# A helical minibinder against the Rex repressor

The starting design was an 87-residue helical minibinder that lay against its target mainly through its second and fourth helices. The target was Rex, a bacterial redox-sensing transcriptional repressor. Every structure and binding outcome described here was computed, not measured.

Target sequence: METSSEKKKIPHMTITRLAQYLNCLSLLPREHYKEISSKELAAKIGLKPTVIRQDFHHFGGFGQAGYRYKVPNLIDGLERILGLDQKQNVIIVGVGHLGQALANYRNFEKLGLRLVGLFDINPRLIGITIRDVRVRDIDEIPGVVERDNVAIGIITTPAEAAQSTANLLAHAGVKGIWNFSPVNVAGPAGVIIQNEHLSVGMMTLSYMLKQSHPPEAQG

Starting design: ESELLREVREILKEPDNVLLLSALIKKYGLLGDMEEMLREARERGLERAAREAEEAIRRYRSREAYRRARRGMEEEAREYEEEEGGG

Here is the predicted structure of the unmutated complex.
């Protein structure tokens, strides 16, 4: 998007930073942090205070002169902006090591996300229980999505099953897909897809190491 | 011919839909219809459509057999525990 009105549209990078702010604020001991300044929050995250103030300005500044904010009000406001004030039901497809790790992620509930289903095709995994959620056959996904109004499907399948899983989730009525499989998946226009690739982080790290320790100069 | 079956025919054209087809068979009871579509695809020489239908049917059958066996084991385990528990 080459141009957009700042007053009509929030920059994507601002949204990403709001999530970082909420994550930081949610981990603060509430008995010790009733208020926080933009300077204090910036120090915890590694940003400049002006960046934080500009980001908050998009939403009316969260209320206080002097750039001090009541932590509960920031949390409530950020949750509202990010859509986390509405309970969203989530399912995970693929109950290998990564799927099990995500199923045990205790912060889902703090983010307004409720894990309501785990799915796999492997008969040895079907029927086990992780955090009070039983692993079901992937054939049950459409029924669970309809019954529990599932908004988000998480893909942790191997690459070979990733696109077929995305197609199943989209057809079942899931509107958001968070894909941890090694390949990108595609979906219809009404489905928001977030592809995550751990290897991209490793490749980025490798480049930065090469820049820090360049090989000897030879043509 | 129902709208559902027309949709299934369109889905069969895409090889990445094997899991979706398996779930549709389960949800709407389409096993007989899918078997007929497989036969028609083979008669018409539509090799890719036939392979996808066959895979979806085979996966569905394997999972259905497992689901029946699992339910039987769970029911037997509950009966055994109730008898052993003296409840």
């Amino acid at each position: 998007m080459e141009t957009s009105s700042e007053k009509k549209k929030i920059p994507h990078m601002t949204i990403t930073r709001l999530a970082q702010y909420l994550n930081c604020l949610s981990l603060l001991p509430r008995e010790h942090y009733k208020e926080i300044s933009s300077k204090e929050l910036a120090a915890k995250i590694g940003l400049k205070p002006t960046v934080i103030r500009q980001d908050f300005h998009h939403f009316g500044g969260f209320g206080q002169a002097g750039y001090r904010y009541k932590v509960p009000n920031l949390i409530d406001g950020l949750e509202r902006i990010l859509g986390l004030d509405q309970k969203q039901n989530v399912i995970i497809v693929g109950v290998g090591h990564l799927g099990q790790a995500l199923a045990n992620y205790r912060n889902f509930e703090k983010l307004g996300l409720r894990l309501v289903g785990l799915f796999d095709i492997n008969p040895r995994l079907i029927g086990i229980t992780i955090r009070d959620v039983r692993v079901r056959d992937i054939d049950e996904i459409p029924g669970v999505v309809e019954r529990d109004n599932v908004a988000i499907g998480i893909i942790t399948t191997p690459a070979e099953a990733a696109q077929s899983t995305a197609n199943l989730l989209a057809h079942a009525g899931v509107k958001g897909i968070w894909n941890f499989s090694p390949v990108n998946v595609a979906g219809p226009a009404g489905v928001i897809i977030q592809n995550e690739h751990l290897s991209v982080g490793m490749m980025t790290l490798s480049y930065m190491l090469k820049q820090s320790h360049p090989p000897e100069a030879q043509g | 011919e129902s709208e559902l079956l027309r949709e299934v025919r369109e889905i069969l054209k895409e090889p990445d839909n094997v899991l979706l087809l398996s779930a549709l068979i389960k949800k709407y009871g389409l096993l007989g219809d899918m078997e007929e579509m497989l036969r028609e695809a083979r008669e018409r020489g539509l090799e890719r459509a036939a392979r996808e239908a066959e895979e979806a049917i085979r996966r569905y059958r394997s999972r259905e057999a497992y689901r029946r066996a699992r339910r039987g084991m769970e029911e037997e385990a509950r009966e055994y525990e109730e008898e052993e528990g003296g409840g």

On binder helix 2, Leu19 rested against Rex Ile138 and Ser164, Leu20 against Leu168 and His171, and Ala23 against Asp139 and Pro142, while Lys27 paired with Glu146. The preceding loop hydrogen-bonded to Rex Ser164 and Asn167. From helix 4, Arg63 and Arg67 formed salt bridges with Rex Asp137 and Asp139, and Tyr66 met Pro123. Throughout, residues numbered above 87 belong to Rex and the others to the binder.

## 1. Lys26His

Taken on its own, Lys26His appeared to disfavor binding in the prediction. The lysine had lain against Rex Asp139, and the histidine variant could not be placed reliably. A shorter, mostly neutral side chain may have suited that acidic neighbor less well in this sequence. The starting design remained the baseline.

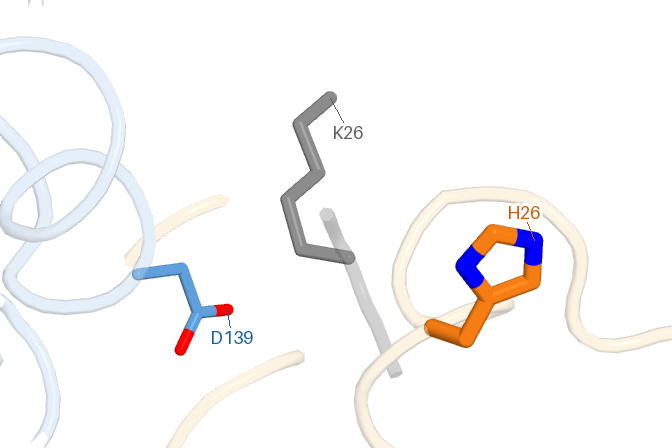
Lys26His overlaid on the earlier pose near Rex Asp139, with the old side chain gray, the new one orange and the target blue. The close-ups each come from a single predicted structure, whose polar contacts are dashed; the discussion ignores those that don't recur across predictions.

## 2. Ser62Glu

With Ser62Glu, the predicted affinity for Rex rose. Neither residue made a lasting target contact from this position on helix 4, so the contacts did not explain the gain, although glutamate generally favors helices more than serine does. The mutation entered the baseline.

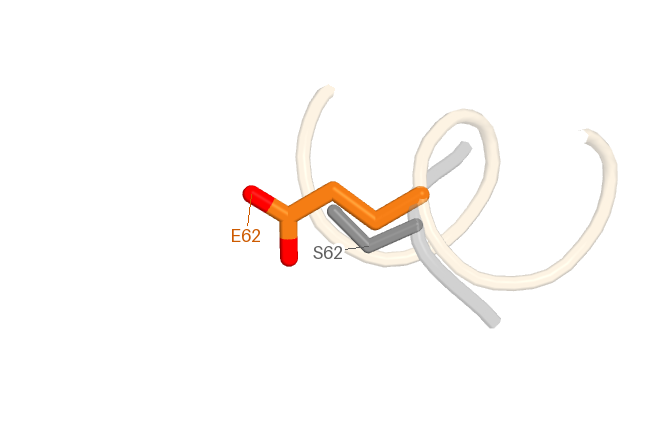
Ser62Glu, with no Rex residue near enough to be drawn.

## 3. Ser22Gln

The Ser22Gln mutant was classified by the model as strongly affinity-reducing and was discarded. Serine had only grazed Rex Asp139, yet glutamine left no dependable binding arrangement. There may have been too little room for the longer side chain.

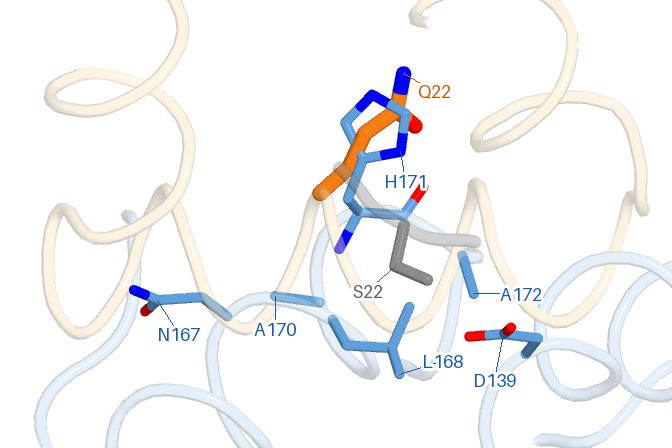
Ser22Gln overlaid on the earlier pose near Rex Asp139, Leu168 and His171.

## 4. Ala23Leu

Per the model, Ala23Leu probably did little to alter affinity. Leucine touched Rex Asp139 and Pro142 as alanine had, but the binder lost the Asp16 backbone hydrogen bond to Ser164, the Lys26 contact with Asp139 and the Lys27 salt bridge to Glu146. Any benefit from added bulk may have been offset by these losses, and alanine stayed.

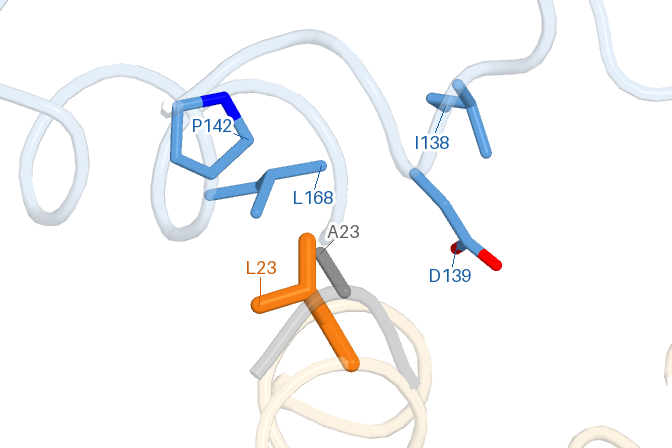
Ala23Leu beside Rex Ile138, Asp139, Pro142 and Leu168.

## 5. Leu19Lys

With Leu19Lys, predicted binding weakened sharply. Leucine had nestled against Rex Ile138 and Ser164, with a backbone hydrogen bond to the latter, whereas the variant found no convincing position. The cost of putting a charge into a largely nonpolar site was a likely cause. The baseline was unchanged.

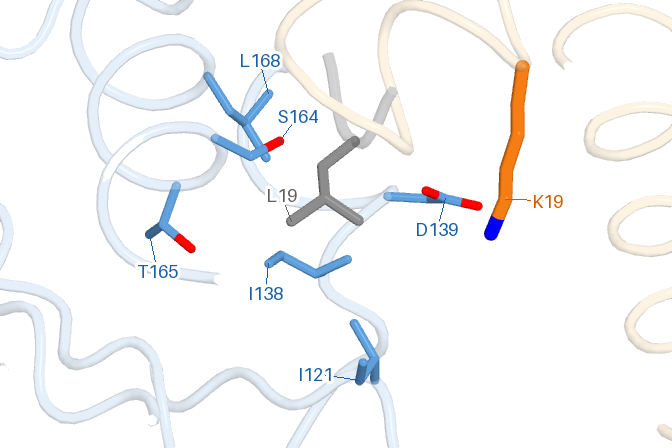
Leu19Lys overlaid on the earlier pose among Rex Ile121, Ile138, Ser164 and Leu168.

## 6. Asp16His and Arg59Asn

The variant carrying Asp16His and Arg59Asn was predicted to bind about as well as the baseline. His16 preserved the contact with Rex Gln163 and the backbone hydrogen bonds to Ser164 and Asn167. Asn59 gave up the arginine's contact with Ile121 and its salt bridge to Asp137, while binder Arg63 gained a bridge to Asp139, perhaps in compensation. Neither mutation was kept.

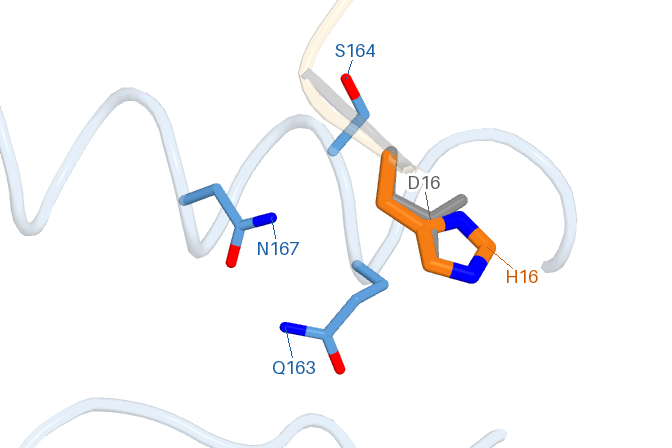
Asp16His beside Rex Gln163, Ser164 and Asn167.

## 7. Lys26His and Asp33Glu

Taken together, Lys26His and Asp33Glu appeared to favor binding in the model, and both joined the baseline. His26 lay against Rex Asp139 as lysine had, position 33 on helix 3 still made no stable target contact, and binder Leu19 gained a contact with Thr165. Unlike in step 1, the histidine was accompanied by Glu33 and Glu62. Its effect may have depended on that context, but the contacts did not explain the reversal.

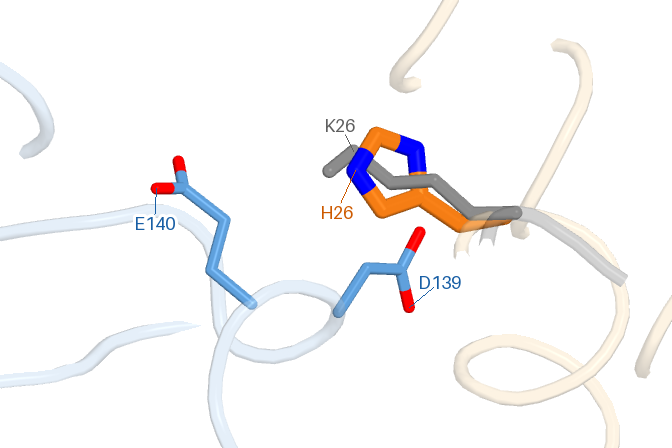
Lys26His beside Rex Asp139 and Glu140.

## 8. Leu19Tyr, Lys27Arg and Tyr66Trp

With Leu19Tyr, Lys27Arg and Tyr66Trp, the computed affinity rose. Leu19 had touched Rex Ser164 and Thr165; tyrosine spread across Ile121, Ile138, Ala161 and Ser164, though without the backbone hydrogen bond. Arg27 kept the salt bridge to Glu146 and added both packing against Pro142 and a hydrogen bond to its backbone. Trp66 lost the hydrogen bond to the Pro123 backbone but covered both Pro123 and Ile126.

Broader coverage of nonpolar surface plausibly helped, although no single mutation could be credited. All three were carried forward.

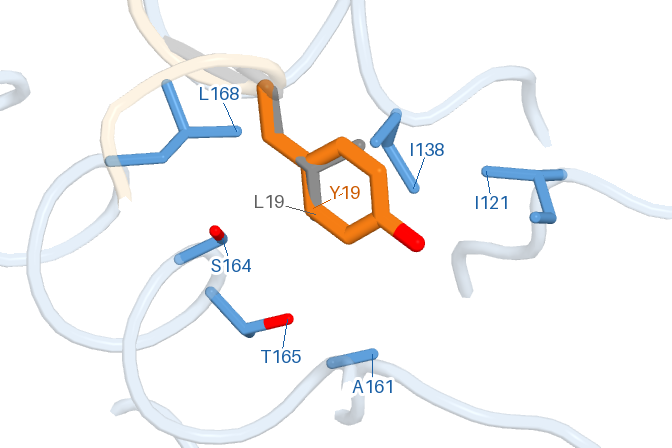
Leu19Tyr among Rex Ile121, Ile138, Ala161 and Ser164.

## 9. Asn17Ser, Arg63Lys and Arg67Val

The mutant combining Asn17Ser, Arg63Lys and Arg67Val was predicted to be strongly affinity-reducing. Asn17 had hydrogen-bonded to Rex Asn167, and both arginines had paired with Asp137 and Asp139. The variant had no trustworthy placement and was dropped. Weaker pairing with the acidic patch was one possible reason, but the three effects could not be separated.

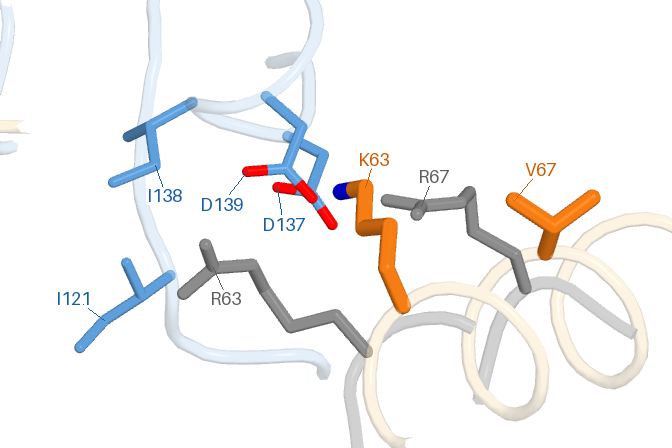
Arg63Lys and Arg67Val overlaid on the earlier pose near Rex Asp137 and Asp139.

## 10. Arg63Ala

Per the model, Arg63Ala probably boosted affinity. Alanine only brushed Rex Asp137 and Asp139, giving up the arginine's salt bridges. Elsewhere, binder Tyr19 gained a backbone hydrogen bond to Ser164 and a contact with Leu168, and Ala23 gained a backbone hydrogen bond to Asp139. With Arg59 and Arg67 also serving the acidic patch, Arg63 may have been surplus, and its removal may have let helix 2 settle closer. This became the baseline.

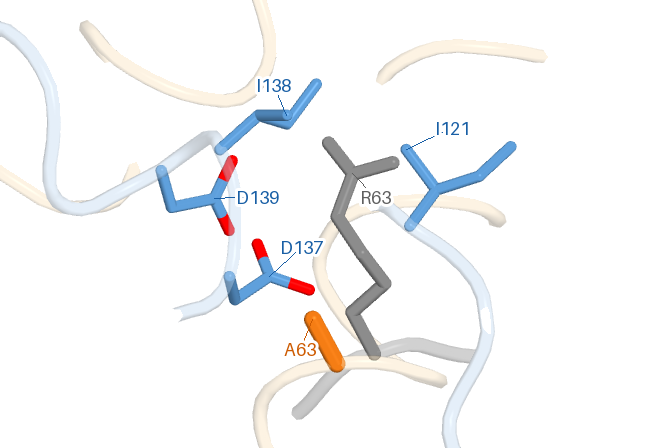
Arg63Ala beside Rex Ile121, Asp137, Ile138 and Asp139.

## 11. Arg70Tyr

With Arg70Tyr, modelled binding weakened greatly. Arg70 had leaned on Rex Ile126, and the tyrosine variant could not be positioned with confidence. A rigid ring may have been a poor substitute for a long, flexible, charged chain, though that contact hardly explained so large a loss. Arginine stayed.

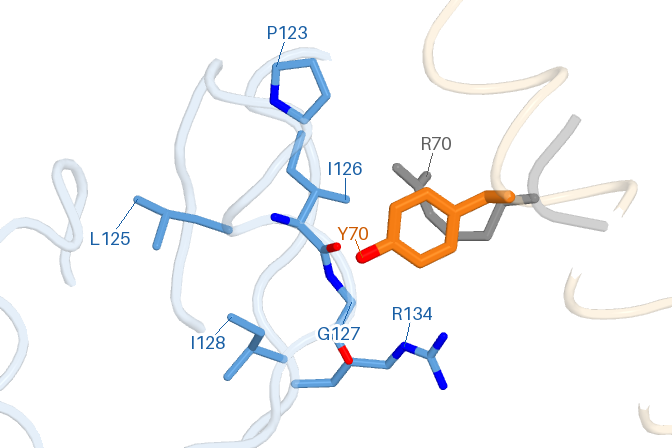
Arg70Tyr overlaid on the earlier pose near Rex Pro123, Ile126 and Arg134.

## 12. Tyr19Leu, Arg27Lys and Trp66Arg

Against the baseline, the variant with Tyr19Leu, Arg27Lys and Trp66Arg was predicted to bind more weakly. Leu19 held on to Rex Ile138 and Ser164 but no longer reached Ile121, Ala161 or Leu168. Lys27 kept the bridge to Glu146 and lost Pro142. Arg66 still touched Pro123 and added a bridge to Asp137.

Binder Arg59 also parted from Ile138, while Arg70 left Ile126 and came near the like charge of Rex Arg134. The new salt bridge apparently did not repay these changes, and the baseline stood.

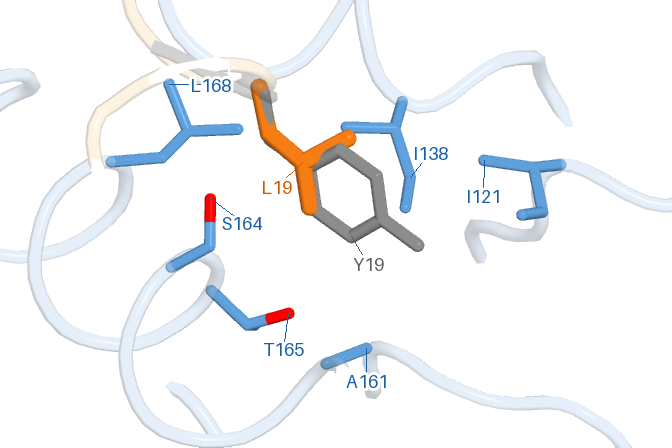
Tyr19Leu among Rex Ile121, Ile138, Ala161, Ser164 and Leu168.

## 13. Leu20His

Taken on its own, Leu20His appeared to disfavor binding strongly in the prediction. Leucine had fitted against Rex Leu168 and His171, and histidine yielded no well-defined complex. A flat, polar ring probably matched this surface poorly, and leucine was retained.

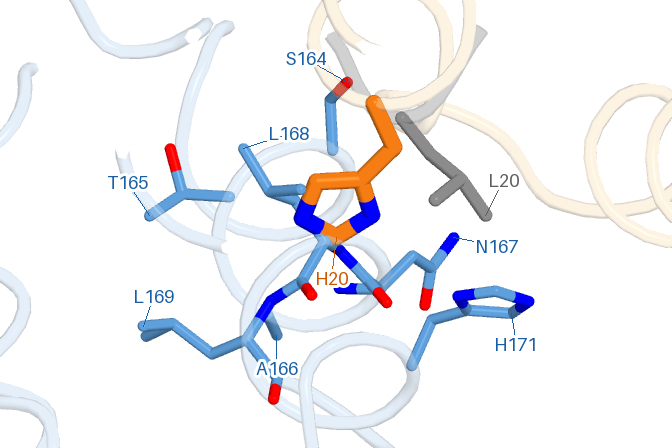
Leu20His overlaid on the earlier pose near Rex Asn167, Leu168 and His171.

## 14. Arg70Val

With Arg70Val, the predicted affinity fell steeply, and the mutation was rejected. Valine is chemically suited to Rex Ile126, the arginine's partner, yet the variant's position was uncertain. Together with step 11, this suggested that position 70 needed reach, flexibility or charge beyond simple hydrophobicity.

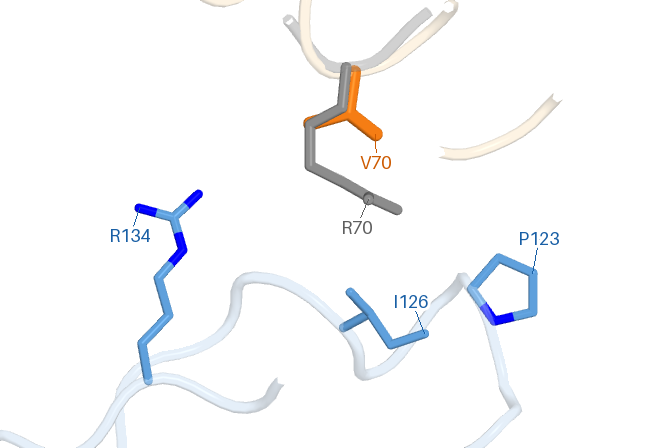
Arg70Val overlaid on the earlier pose near Rex Pro123, Ile126 and Arg134.

## 15. Tyr19Asn, Ser22His and Arg59Asn

The mutant bearing Tyr19Asn, Ser22His and Arg59Asn was computed to be strongly affinity-reducing, with no reliable placement. It replaced the ring that spanned Rex's nonpolar patch, the serine that now hydrogen-bonded to Asp139, and an arginine that touched Ile121 and Ile138 while bridging Asp137 and Asp139. Steps 3 and 5 made bulk at position 22 and polarity at position 19 plausible causes, but any of the three could have contributed. None was kept.

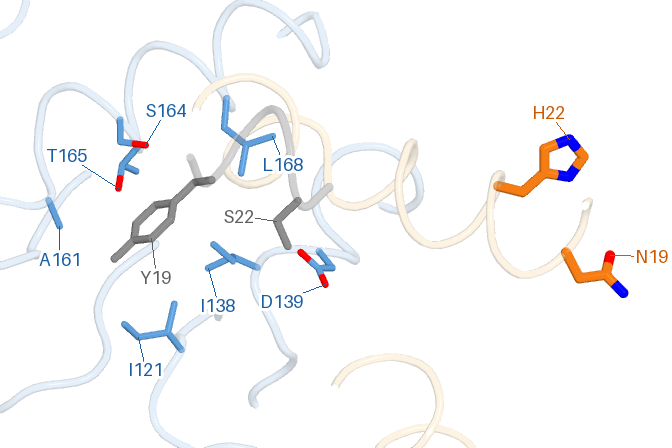
Tyr19Asn and Ser22His overlaid on the earlier pose near Rex Ile138, Asp139 and Ser164.

## 16. Leu20Gln, Arg27Lys and Arg70Ile

Per the model, Leu20Gln, Arg27Lys and Arg70Ile together probably lowered affinity by a wide margin. The original residues had engaged Rex at Leu168 and His171, at Pro142 and Glu146, and at Ile126, respectively. No credible complex emerged, in keeping with earlier losses at positions 20 and 70, though blame could not be apportioned. The baseline remained.

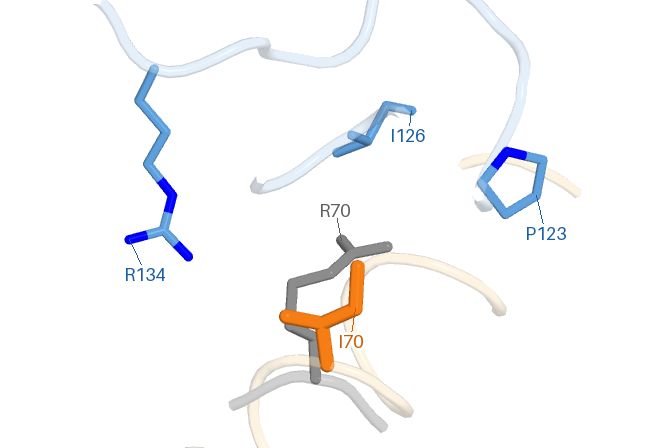
Arg70Ile overlaid on the earlier pose near Rex Pro123, Ile126 and Arg134.

## 17. Leu20Arg and Arg27Leu

With Leu20Arg and Arg27Leu, predicted binding weakened severely, and the binder had no settled position. The exchange put a charge where leucine had met Rex Leu168 and His171, and a hydrocarbon where arginine had paired with Glu146. Either mismatch could have been responsible, and both mutations were dropped.

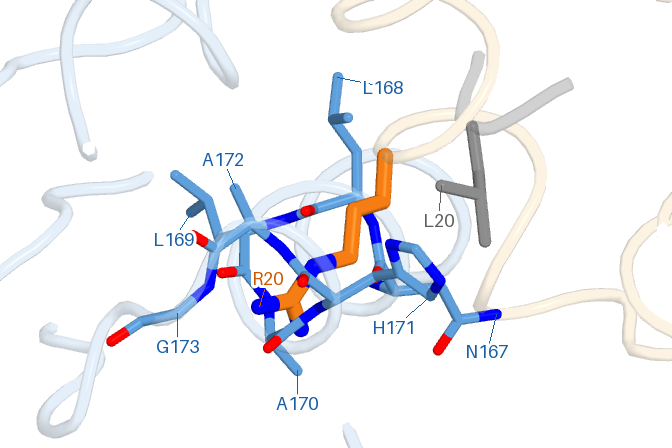
Leu20Arg overlaid on the earlier pose near Rex Leu168, His171 and Ala172.

## 18. Asp16Glu and Leu20Val

Against the baseline, the variant with Asp16Glu and Leu20Val was expected to bind far more weakly. The binder shifted, and neither new residue held a steady contact, whereas Asp16 had engaged Rex Gln163 and Asn167, and Leu20 had covered Leu168 and His171. Binder Glu7 lost its packing against His171, and Tyr19 lost Ile121 and its backbone hydrogen bond to Ser164. Valine may have been too short to anchor helix 2, but its effect was not isolated. Neither mutation was kept.

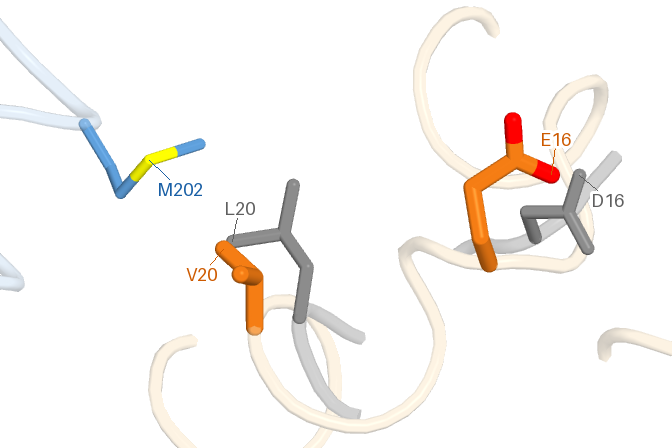
Leu20Val and Asp16Glu, with the old binder overlaid on the new pose and Rex Met202 drawn.

## The final design and what Rex favored

The best design was the baseline reached in step 10, carrying Leu19Tyr, Lys26His, Lys27Arg, Asp33Glu, Ser62Glu, Arg63Ala and Tyr66Trp. It was predicted to bind far better than the starting design, through a confidently modelled interface.

Final design: ESELLREVREILKEPDNVYLLSALIHRYGLLGEMEEMLREARERGLERAAREAEEAIRRYREAEAWRRARRGMEEEAREYEEEEGGG

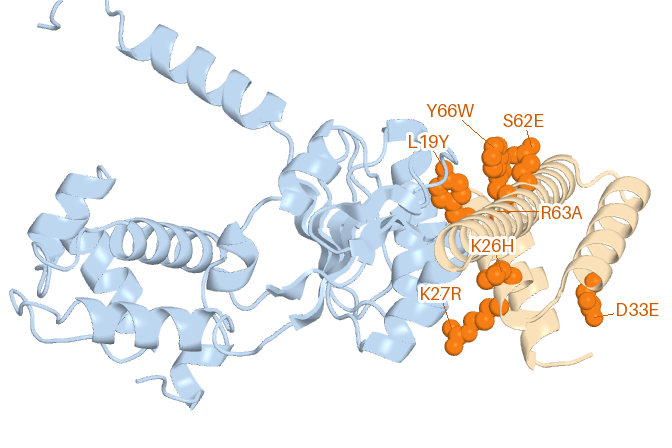
The final complex, with Rex pale blue, the binder pale orange and the side chains that differ from the start as orange spheres.

The predictions favored a nonpolar anchor on binder helix 2, with Leu20 against Rex Leu168 and His171, and a large side chain at position 19, tyrosine in the best design, across Ile121, Ile138, Ala161 and Leu168. Around it they favored a small Ser22 beside Asp139 and an arginine at position 27 that reached both Pro142 and Glu146. Alanine sufficed at position 23.

On helix 4, the favored design met Rex Asp137 and Asp139 with Arg59 and Arg67, while alanine did better than a further arginine at position 63. Trp66 covered Pro123, Arg70 lay along Ile126, and Glu74 paired with Arg134. Glu62 helped without any steady target contact.

The predictions argued against charged or small polar residues at position 19, added bulk at position 22, and replacement of Leu20 or Arg70. Every variant that included one of these changes, alone or in combination, was predicted to bind far more weakly.